Researcher: One lysine stands out on our target, the medium/long-chain acyl-CoA thioesterase YigI, because two helices of an 84-residue minibinder converge on it.

The target sequence is: MQELDLQLARKTLEAQPFSRLVQARITAFGDGRAVLEVDSRTELHQQNGFLHGGVLAYAADNAITFAAGTTLGAAVLTGGFSISYVRPAVGRTLAARAQVMHTGRRQATVRCDLYVVGEDGEEALCAIAQGTVLSAAPSS

The starting binder, our current lead, is: NGFSKEELDELARLVEEYFSGKLSPDEREQARLNIQVRLMFIAVAFKRRGESKEAREDLVKKYSDALEALSPAERAEVYSIFEQ

Modelled complex:
């Protein structure tokens, strides 16, 4: 079941043109959790060589939405999120780790912590995000 | 099943658009990916309703036009949902 859910999440991500441009991948999906990873490369950098804040925001937005999908189902829309950048994003890989904190009938509140992972495997927190995701009701 | 009329109508529009002859190569590829993802979600729903062999046969019967848009490899990926 969890392996099937990850396969579907990966395919859903692949169908997103912007995610293909970013070259994002899903490495965990299920039980209120999603992890989205982006490898650092020059096209994603800001002028000083750090990952651009827009890439971090993209990763948070998408990871939050996928995590909510594990509890609300596939038909979800992000209601909004905030992000705080707490350290320059310098490292080999950005990991956006989203966890549902609360699921109501038609909404989920999701936290996402973003880390950069270095060549030695050390992780540094670079951003913190929180968002609300809404269930799109199926039509009758 | 758990799919709305609007969701099924959207799949039908994607399939019609794919076979229209009016899409660029990049647009056709994107349409095919969208069709594939929707079929995979449908396959998951069908698998939950019954035995994998019967569920696959029902999907093929009901969504043959959508499956025709996919390559053999893409169809195999949809069918892999029914494998244990």

Modeller: That is target Lys11, met by binder helices 2 and 4. All structures and binding outcomes here are computed predictions, not laboratory measurements.

Researcher: The first trial combines Gln30Asn and Leu33Tyr in binder helix 2 with Leu67Val in helix 3, off the interface. Gln30 hydrogen-bonds to the target's Ala15 backbone and Arg20 and rests against its Pro17; Leu33 covers that same alanine. What are these substitutions likely to do to binding?

Modeller: Likely diminish it greatly. No reliable bound arrangement emerges, so there are no contacts to explain why.

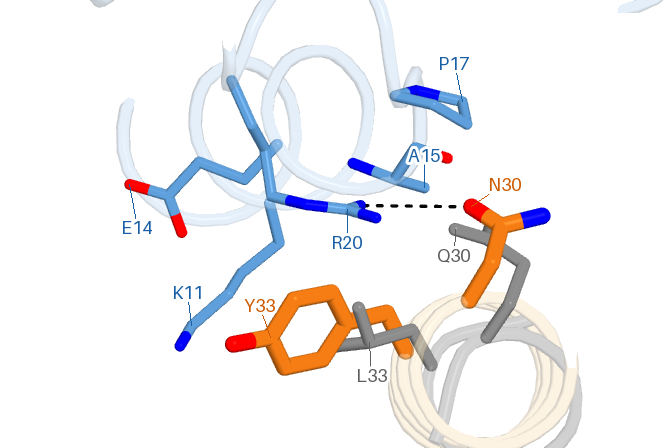
Gln30Asn and Leu33Tyr near target Ala15, Pro17 and Arg20, with old side chains gray, new ones orange and target residues blue. Here and below, any dashes link polar atoms that lie close in one sampled model; the text follows the consensus of the predictions, so the two can differ.

Researcher: Suppose we introduce Val37Met and Phe41Leu in helix 2. Val37 sits against target Lys11 and Thr12, and Phe41 against target Leu8 and Ala74. What happens?

Modeller: Predicted binding decreases sharply, and the binder's placement is uncertain. Longer methionine might crowd its site, or leucine might underfill the ring's space.

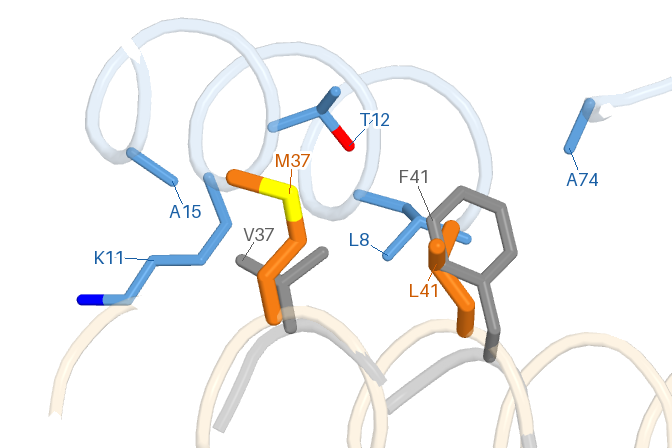
Val37Met and Phe41Leu, overlaid on the earlier pose, near target Leu8, Thr12 and Ala74.

Researcher: Evaluate Gln30Asn and Leu33Tyr, again beside target Ala15, with Ser80Ala in helix 4, where serine grazes target Gln7. Better, worse or equivalent?

Modeller: A far worse binder, by prediction. Without a dependable pose, the cause stays open.

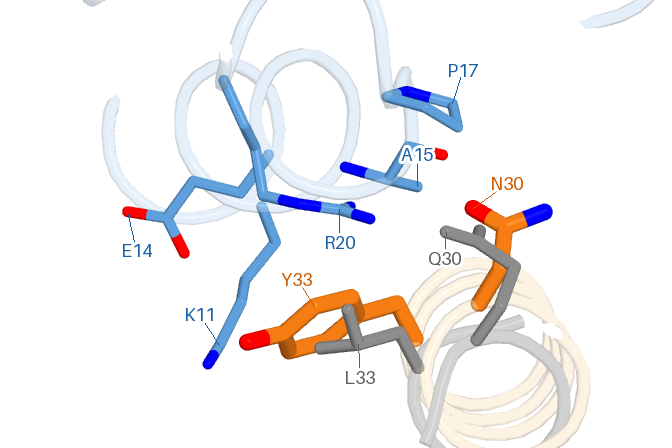
Leu33Tyr and Gln30Asn near target Glu14, Ala15 and Arg20.

Researcher: With Val37Ser and Phe41Arg replacing the hydrophobic contacts around target Thr12 and Leu8, would the binder hold more firmly?

Modeller: No, much less firmly in the model. Ser37 only skims target Lys11, Thr12 and Ala15, while Arg41 keeps target Leu8 but loses Ala74. Polar side chains probably cover this patch poorly.

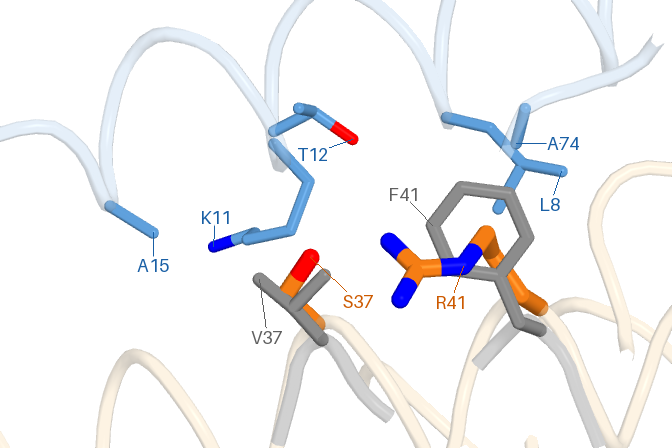
Phe41Arg and Val37Ser near target Leu8, Thr12 and Ala74.

Researcher: Binder Glu7, in helix 1, brushes target Ala75; Glu77, in helix 4, forms a salt bridge with target Lys11; Ser80 grazes target Gln7. True or false: Glu7Asp, Glu77Met and Ser80Ala leave binding below the current lead's.

Modeller: True, it is predicted to bind far less well. Asp7 and Ala80 make no lasting contact. Met77 lies against target Lys11 but cannot pair with its charge, a plausible cost.

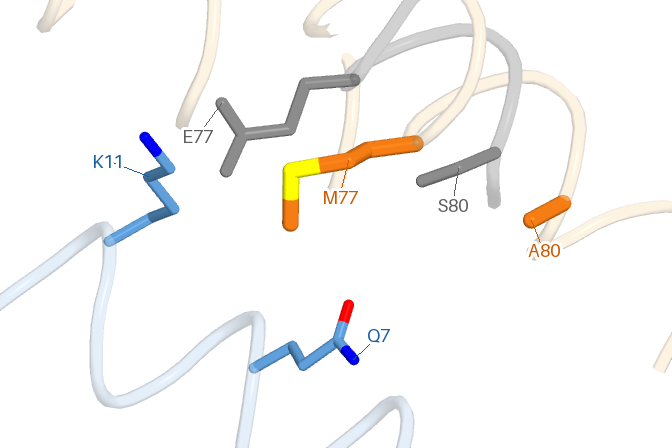
Glu77Met and Ser80Ala near target Gln7 and Lys11.

Researcher: What are Ser4Leu, Phe41Gly and Ile81Met likely to do? Binder Ser4 is a loop residue off the interface, Phe41 covers target Leu8 and Ala74, and Ile81 in helix 4 meets target Leu4.

Modeller: Likely diminish binding. Gly41 hardly reaches target Leu8, and neither of the other new residues holds a contact. The binder shifts, bringing its Leu33 against target Glu14. Lost hydrophobic packing probably outweighs that gain.

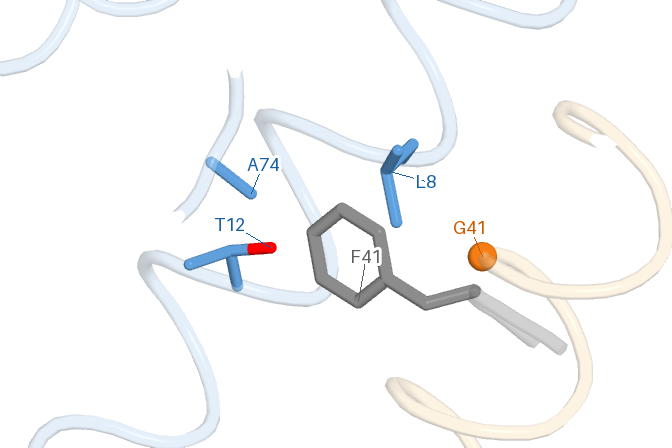
Phe41Gly near target Leu8, Thr12 and Ala74.

Researcher: Say we introduce Lys5Arg, off the interface in helix 1, with Glu77Asn and Ile81Val, replacing the partners of target Lys11 and Leu4. What happens?

Modeller: Computed binding drops steeply. Asn77 only brushes target Gln7 and Lys11, while Arg5 and Val81 have no stable partner. The shortened helix 4 side chains give up both salt bridge and packing, which may explain it.

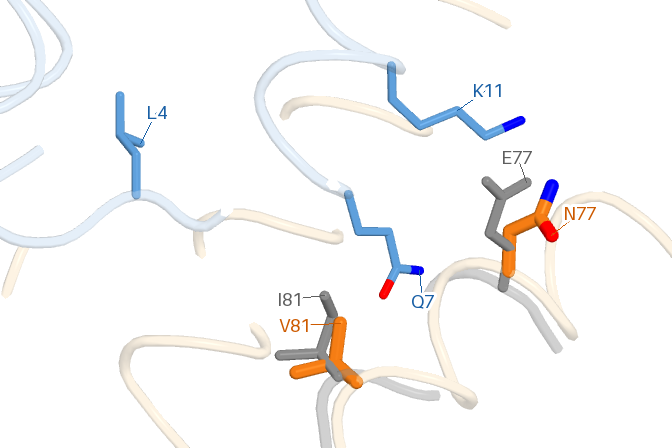
Glu77Asn and Ile81Val near target Leu4, Gln7 and Lys11.

Researcher: Evaluate Leu33Tyr with Val44Ile, both in helix 2. Leu33 rests on target Ala15, and Val44 lightly touches target Leu4 and Leu8.

Modeller: A much worse predicted binder, with no trustworthy placement. Both substitutions add bulk, but neither can be singled out.

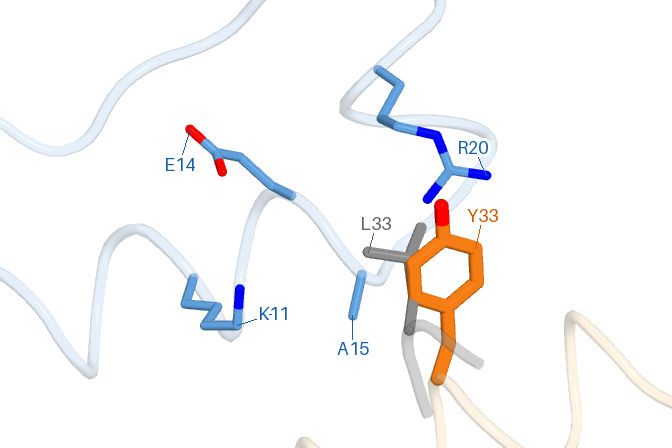
Leu33Tyr near target Lys11, Glu14, Ala15 and Arg20.

Researcher: With just Gln30Asn and Leu33Tyr, changing the contacts around target Ala15, would the hold be firmer?

Modeller: No, the modelled hold is far weaker, and the pose again unresolved. This pair therefore suffices for the loss without Leu67Val or Ser80Ala.

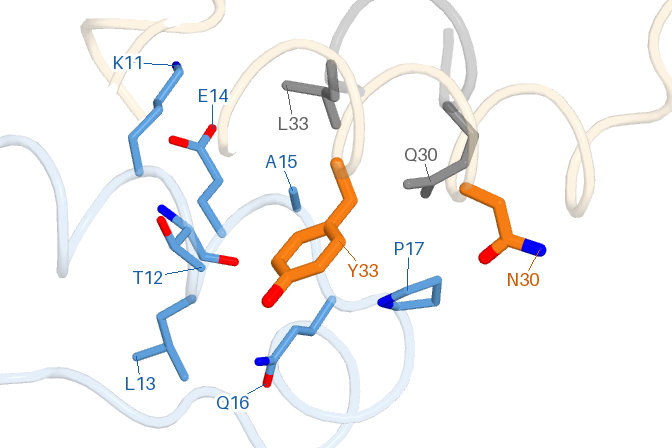
Leu33Tyr and Gln30Asn, overlaid on the earlier pose, near target Glu14, Ala15 and Pro17.

Researcher: Take Lys5Arg, off the interface, with Leu33Met and Ile81Ser, where the old residues meet target Ala15 and Leu4. True or false: binding falls below the current lead's.

Modeller: True, it is expected to bind less well. Arg5 stays unengaged, and Met33 reaches target Arg20 as well as Ala15. Ser81 merely skims target Leu4 and Gln7, so lost nonpolar contact there may dominate.

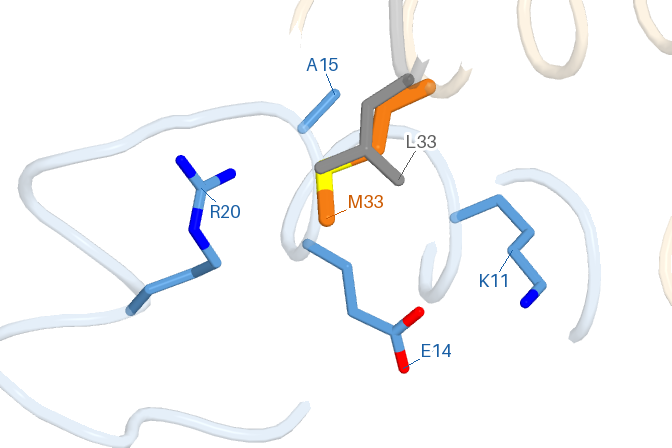
Leu33Met near target Ala15 and Arg20.

Researcher: What are Val37Gln and Ser80Gln likely to do? The valine adjoins target Lys11 and Thr12; the serine grazes target Gln7.

Modeller: Likely weaken binding greatly. Gln37 keeps that packing and adds a hydrogen bond to target Thr12, and binder Leu33 gains target Arg20. However, Gln80 has no stable partner, and binder Met40 loses target Leu8. The new bond may not repay the disturbed packing.

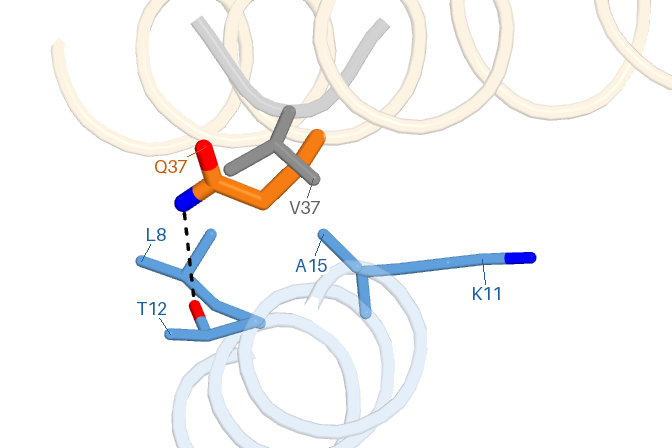
Val37Gln near target Leu8, Lys11 and Thr12.

Researcher: Suppose we introduce Leu33Tyr, over target Ala15, with Leu59Phe, off the interface in helix 3. What happens?

Modeller: Predicted binding increases, and this becomes the current lead. Tyr33 spreads across target Glu14, Ala15 and Arg20, although binder Gln36 loses its packing against target Lys11. The broad ring may suit the carbon-rich stems of those charged residues. Yet tyrosine fared badly in earlier combinations, so its company seems to matter: Phe59, without contacting the target, might help seat the helices.

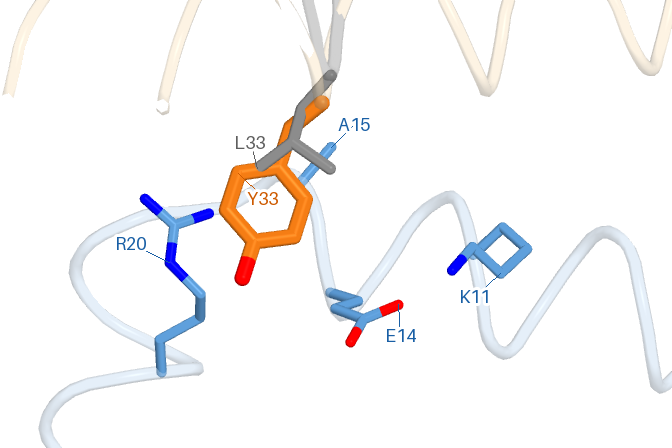
Leu33Tyr near target Glu14, Ala15 and Arg20.

Researcher: Evaluate Phe3Tyr, Gln30Asn and Val44Ile on that lead. Binder Phe3 is in a loop off the interface, Gln30 bonds to target Ala15 and Arg20, and Val44 now leans on target Leu8.

Modeller: A far worse binder in the prediction. No credible docking emerges to show why.

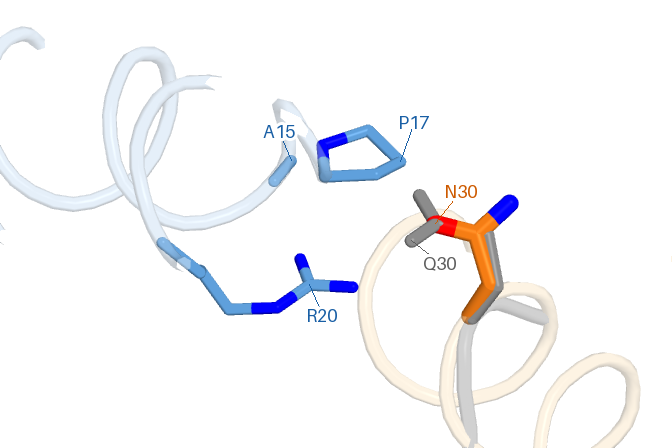
Gln30Asn, overlaid on the earlier pose, near target Ala15, Pro17 and Arg20.

Researcher: Had Gln30Asn, at that same site, come with Glu74Asp, at a helix 4 position lacking target contact, would the binder hold more firmly?

Modeller: No, less firmly, as modelled. Asp74 remains unengaged. Asn30 keeps the hydrogen bond to target Arg20 but loses the target's Ala15 backbone and Pro17, probably because it is one carbon shorter.

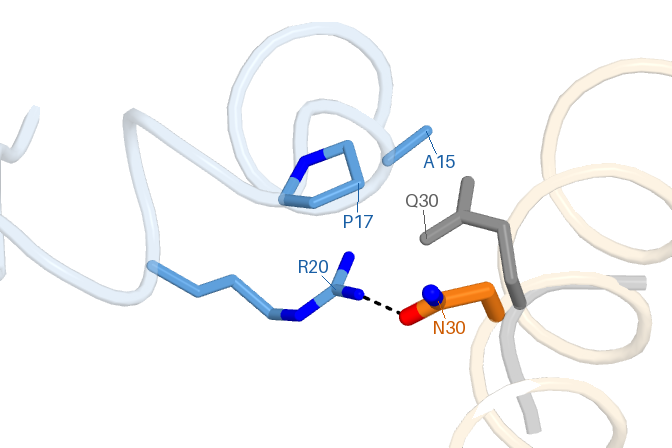
Gln30Asn near target Ala15, Pro17 and Arg20.

Researcher: In binder helix 1, Glu6 brushes target Pro138 and Glu7 now has no partner. Binder Glu77 lies along target Lys11 and pairs with its charge. True or false: Glu6Lys, Glu7Lys and Glu77Phe weaken binding.

Modeller: True, predicted binding is far weaker, with no settled pose. Phenylalanine cannot form the salt bridge, though the charge reversals could also contribute.

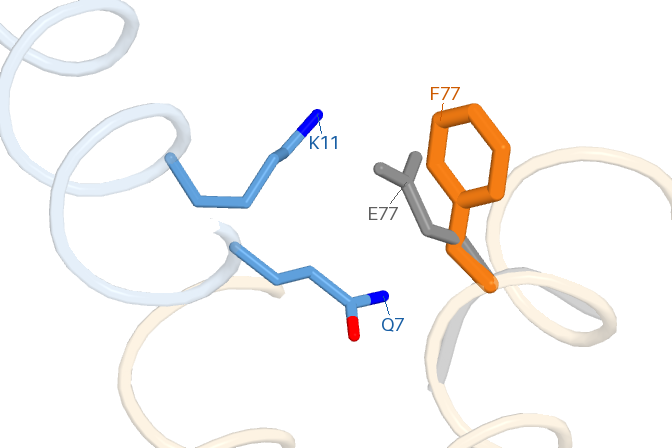
Glu77Phe, overlaid on the earlier pose, near target Gln7 and Lys11.

Researcher: What are Phe3Tyr in the loop, Phe46Met in helix 2 and Glu74Asp in helix 4 likely to do? None of the old residues consistently touches the target.

Modeller: Likely enhance binding, and all three join the current lead. The new residues make no lasting contact either, but binder Lys47 now rests on target Leu4, and binder Arg48 forms a salt bridge with target Asp5. The effect looks indirect, perhaps an adjustment of helix 2, and no single substitution can take credit.

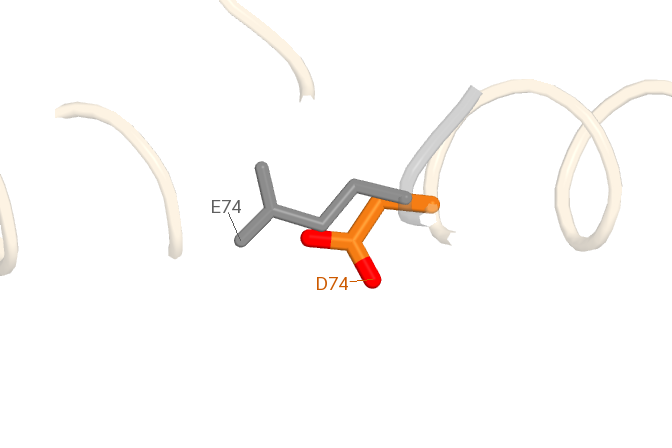
Glu74Asp, with no target residue close enough to be drawn.

Researcher: Say we introduce Phe19Tyr, off the interface in helix 1, with Gln30Asn and Val44Ile. Gln30 still meets target Ala15, Pro17 and Arg20, and Val44 target Leu8. What happens?

Modeller: Predicted binding stays about the same, so the current lead stands. Tyr19 is unengaged, and Asn30 retains only its bond to target Arg20. Ile44 spans target Leu4 and Leu8, binder Lys47 gains target Met1, and binder Asp74 forms a salt bridge with target Lys11 as Glu77 loses its packing there. Gains may offset losses.

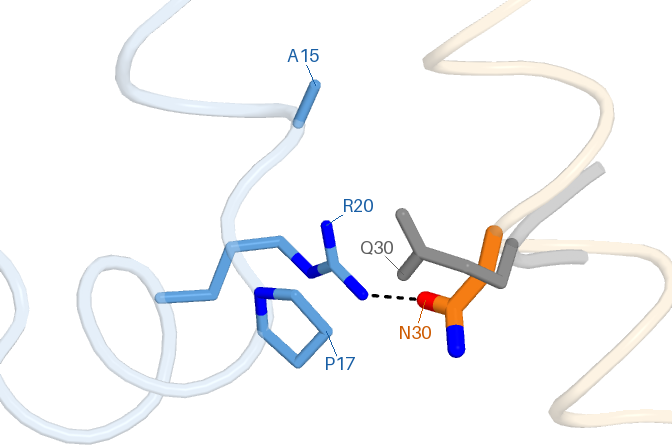
Gln30Asn beside target Ala15, Pro17 and Arg20.

Researcher: Evaluate Gln36Asp, Ser80Met and Ile81Trp. In this lead, helix 2's Gln36 lies against target Lys11, Ser80 grazes target Gln7, and Ile81 meets target Leu4.

Modeller: A much worse binder, by computation. Asp36 adds a salt bridge to target Lys11, Trp81 covers target Leu4 and Gln7, and Met80 finds no partner. Meanwhile, binder Val44 and Glu77 lose their packing against target Leu8 and Lys11, respectively. The bulky tryptophan might be disturbing the fit.

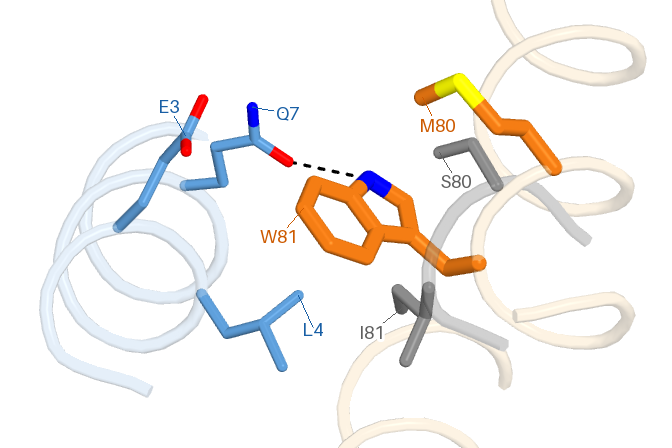
Ile81Trp and Ser80Met near target Glu3, Leu4 and Gln7.

Researcher: Which design is best overall?

Modeller: The one carrying Phe3Tyr, Leu33Tyr, Phe46Met, Leu59Phe and Glu74Asp. It is predicted to bind far better than the start, with a confidently modelled interface.

Its sequence is: NGYSKEELDELARLVEEYFSGKLSPDEREQARYNIQVRLMFIAVAMKRRGESKEAREDFVKKYSDALEALSPADRAEVYSIFEQ

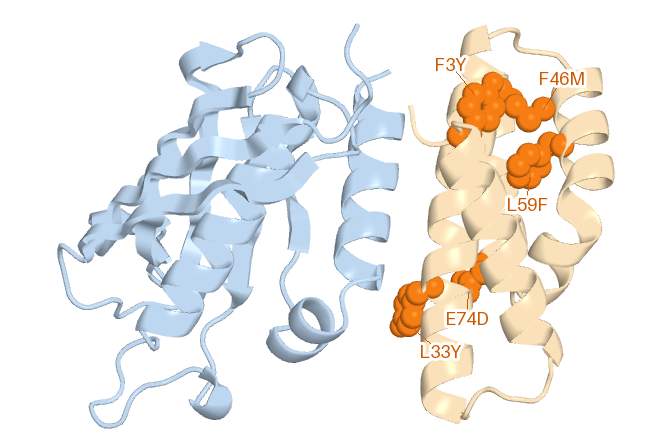
The final complex, with the target pale blue, the binder pale orange and side chains that differ from the start as orange spheres.

Researcher: What does this target want from a binder?

Modeller: The predictions favor a hydrophobic face on binder helix 2, with Val37, Met40, Phe41 and Val44 covering the target's Leu8, Lys11 and Thr12. Target Lys11 also takes packing from binder Gln36 and an acidic partner in Glu77. At one end, binder Gln30 supplies an amide long enough to reach the target's Ala15 backbone, and Tyr33 a broad ring, favored only in designs also carrying Phe59. At the other, binder Ile81, Lys47 and Gln84 gather around target Leu4, while Gln84 hydrogen-bonds to target Gln7 and Arg48 pairs with target Asp5.

Because substitutions came in groups, rules for single positions remain inferences. Still, the predictions disfavor polar or tiny side chains at binder positions 37 and 41, removing the charge at 77, and replacing Ile81. They also argue against adding a hydrogen bond or salt bridge at the expense of packing around target Leu8.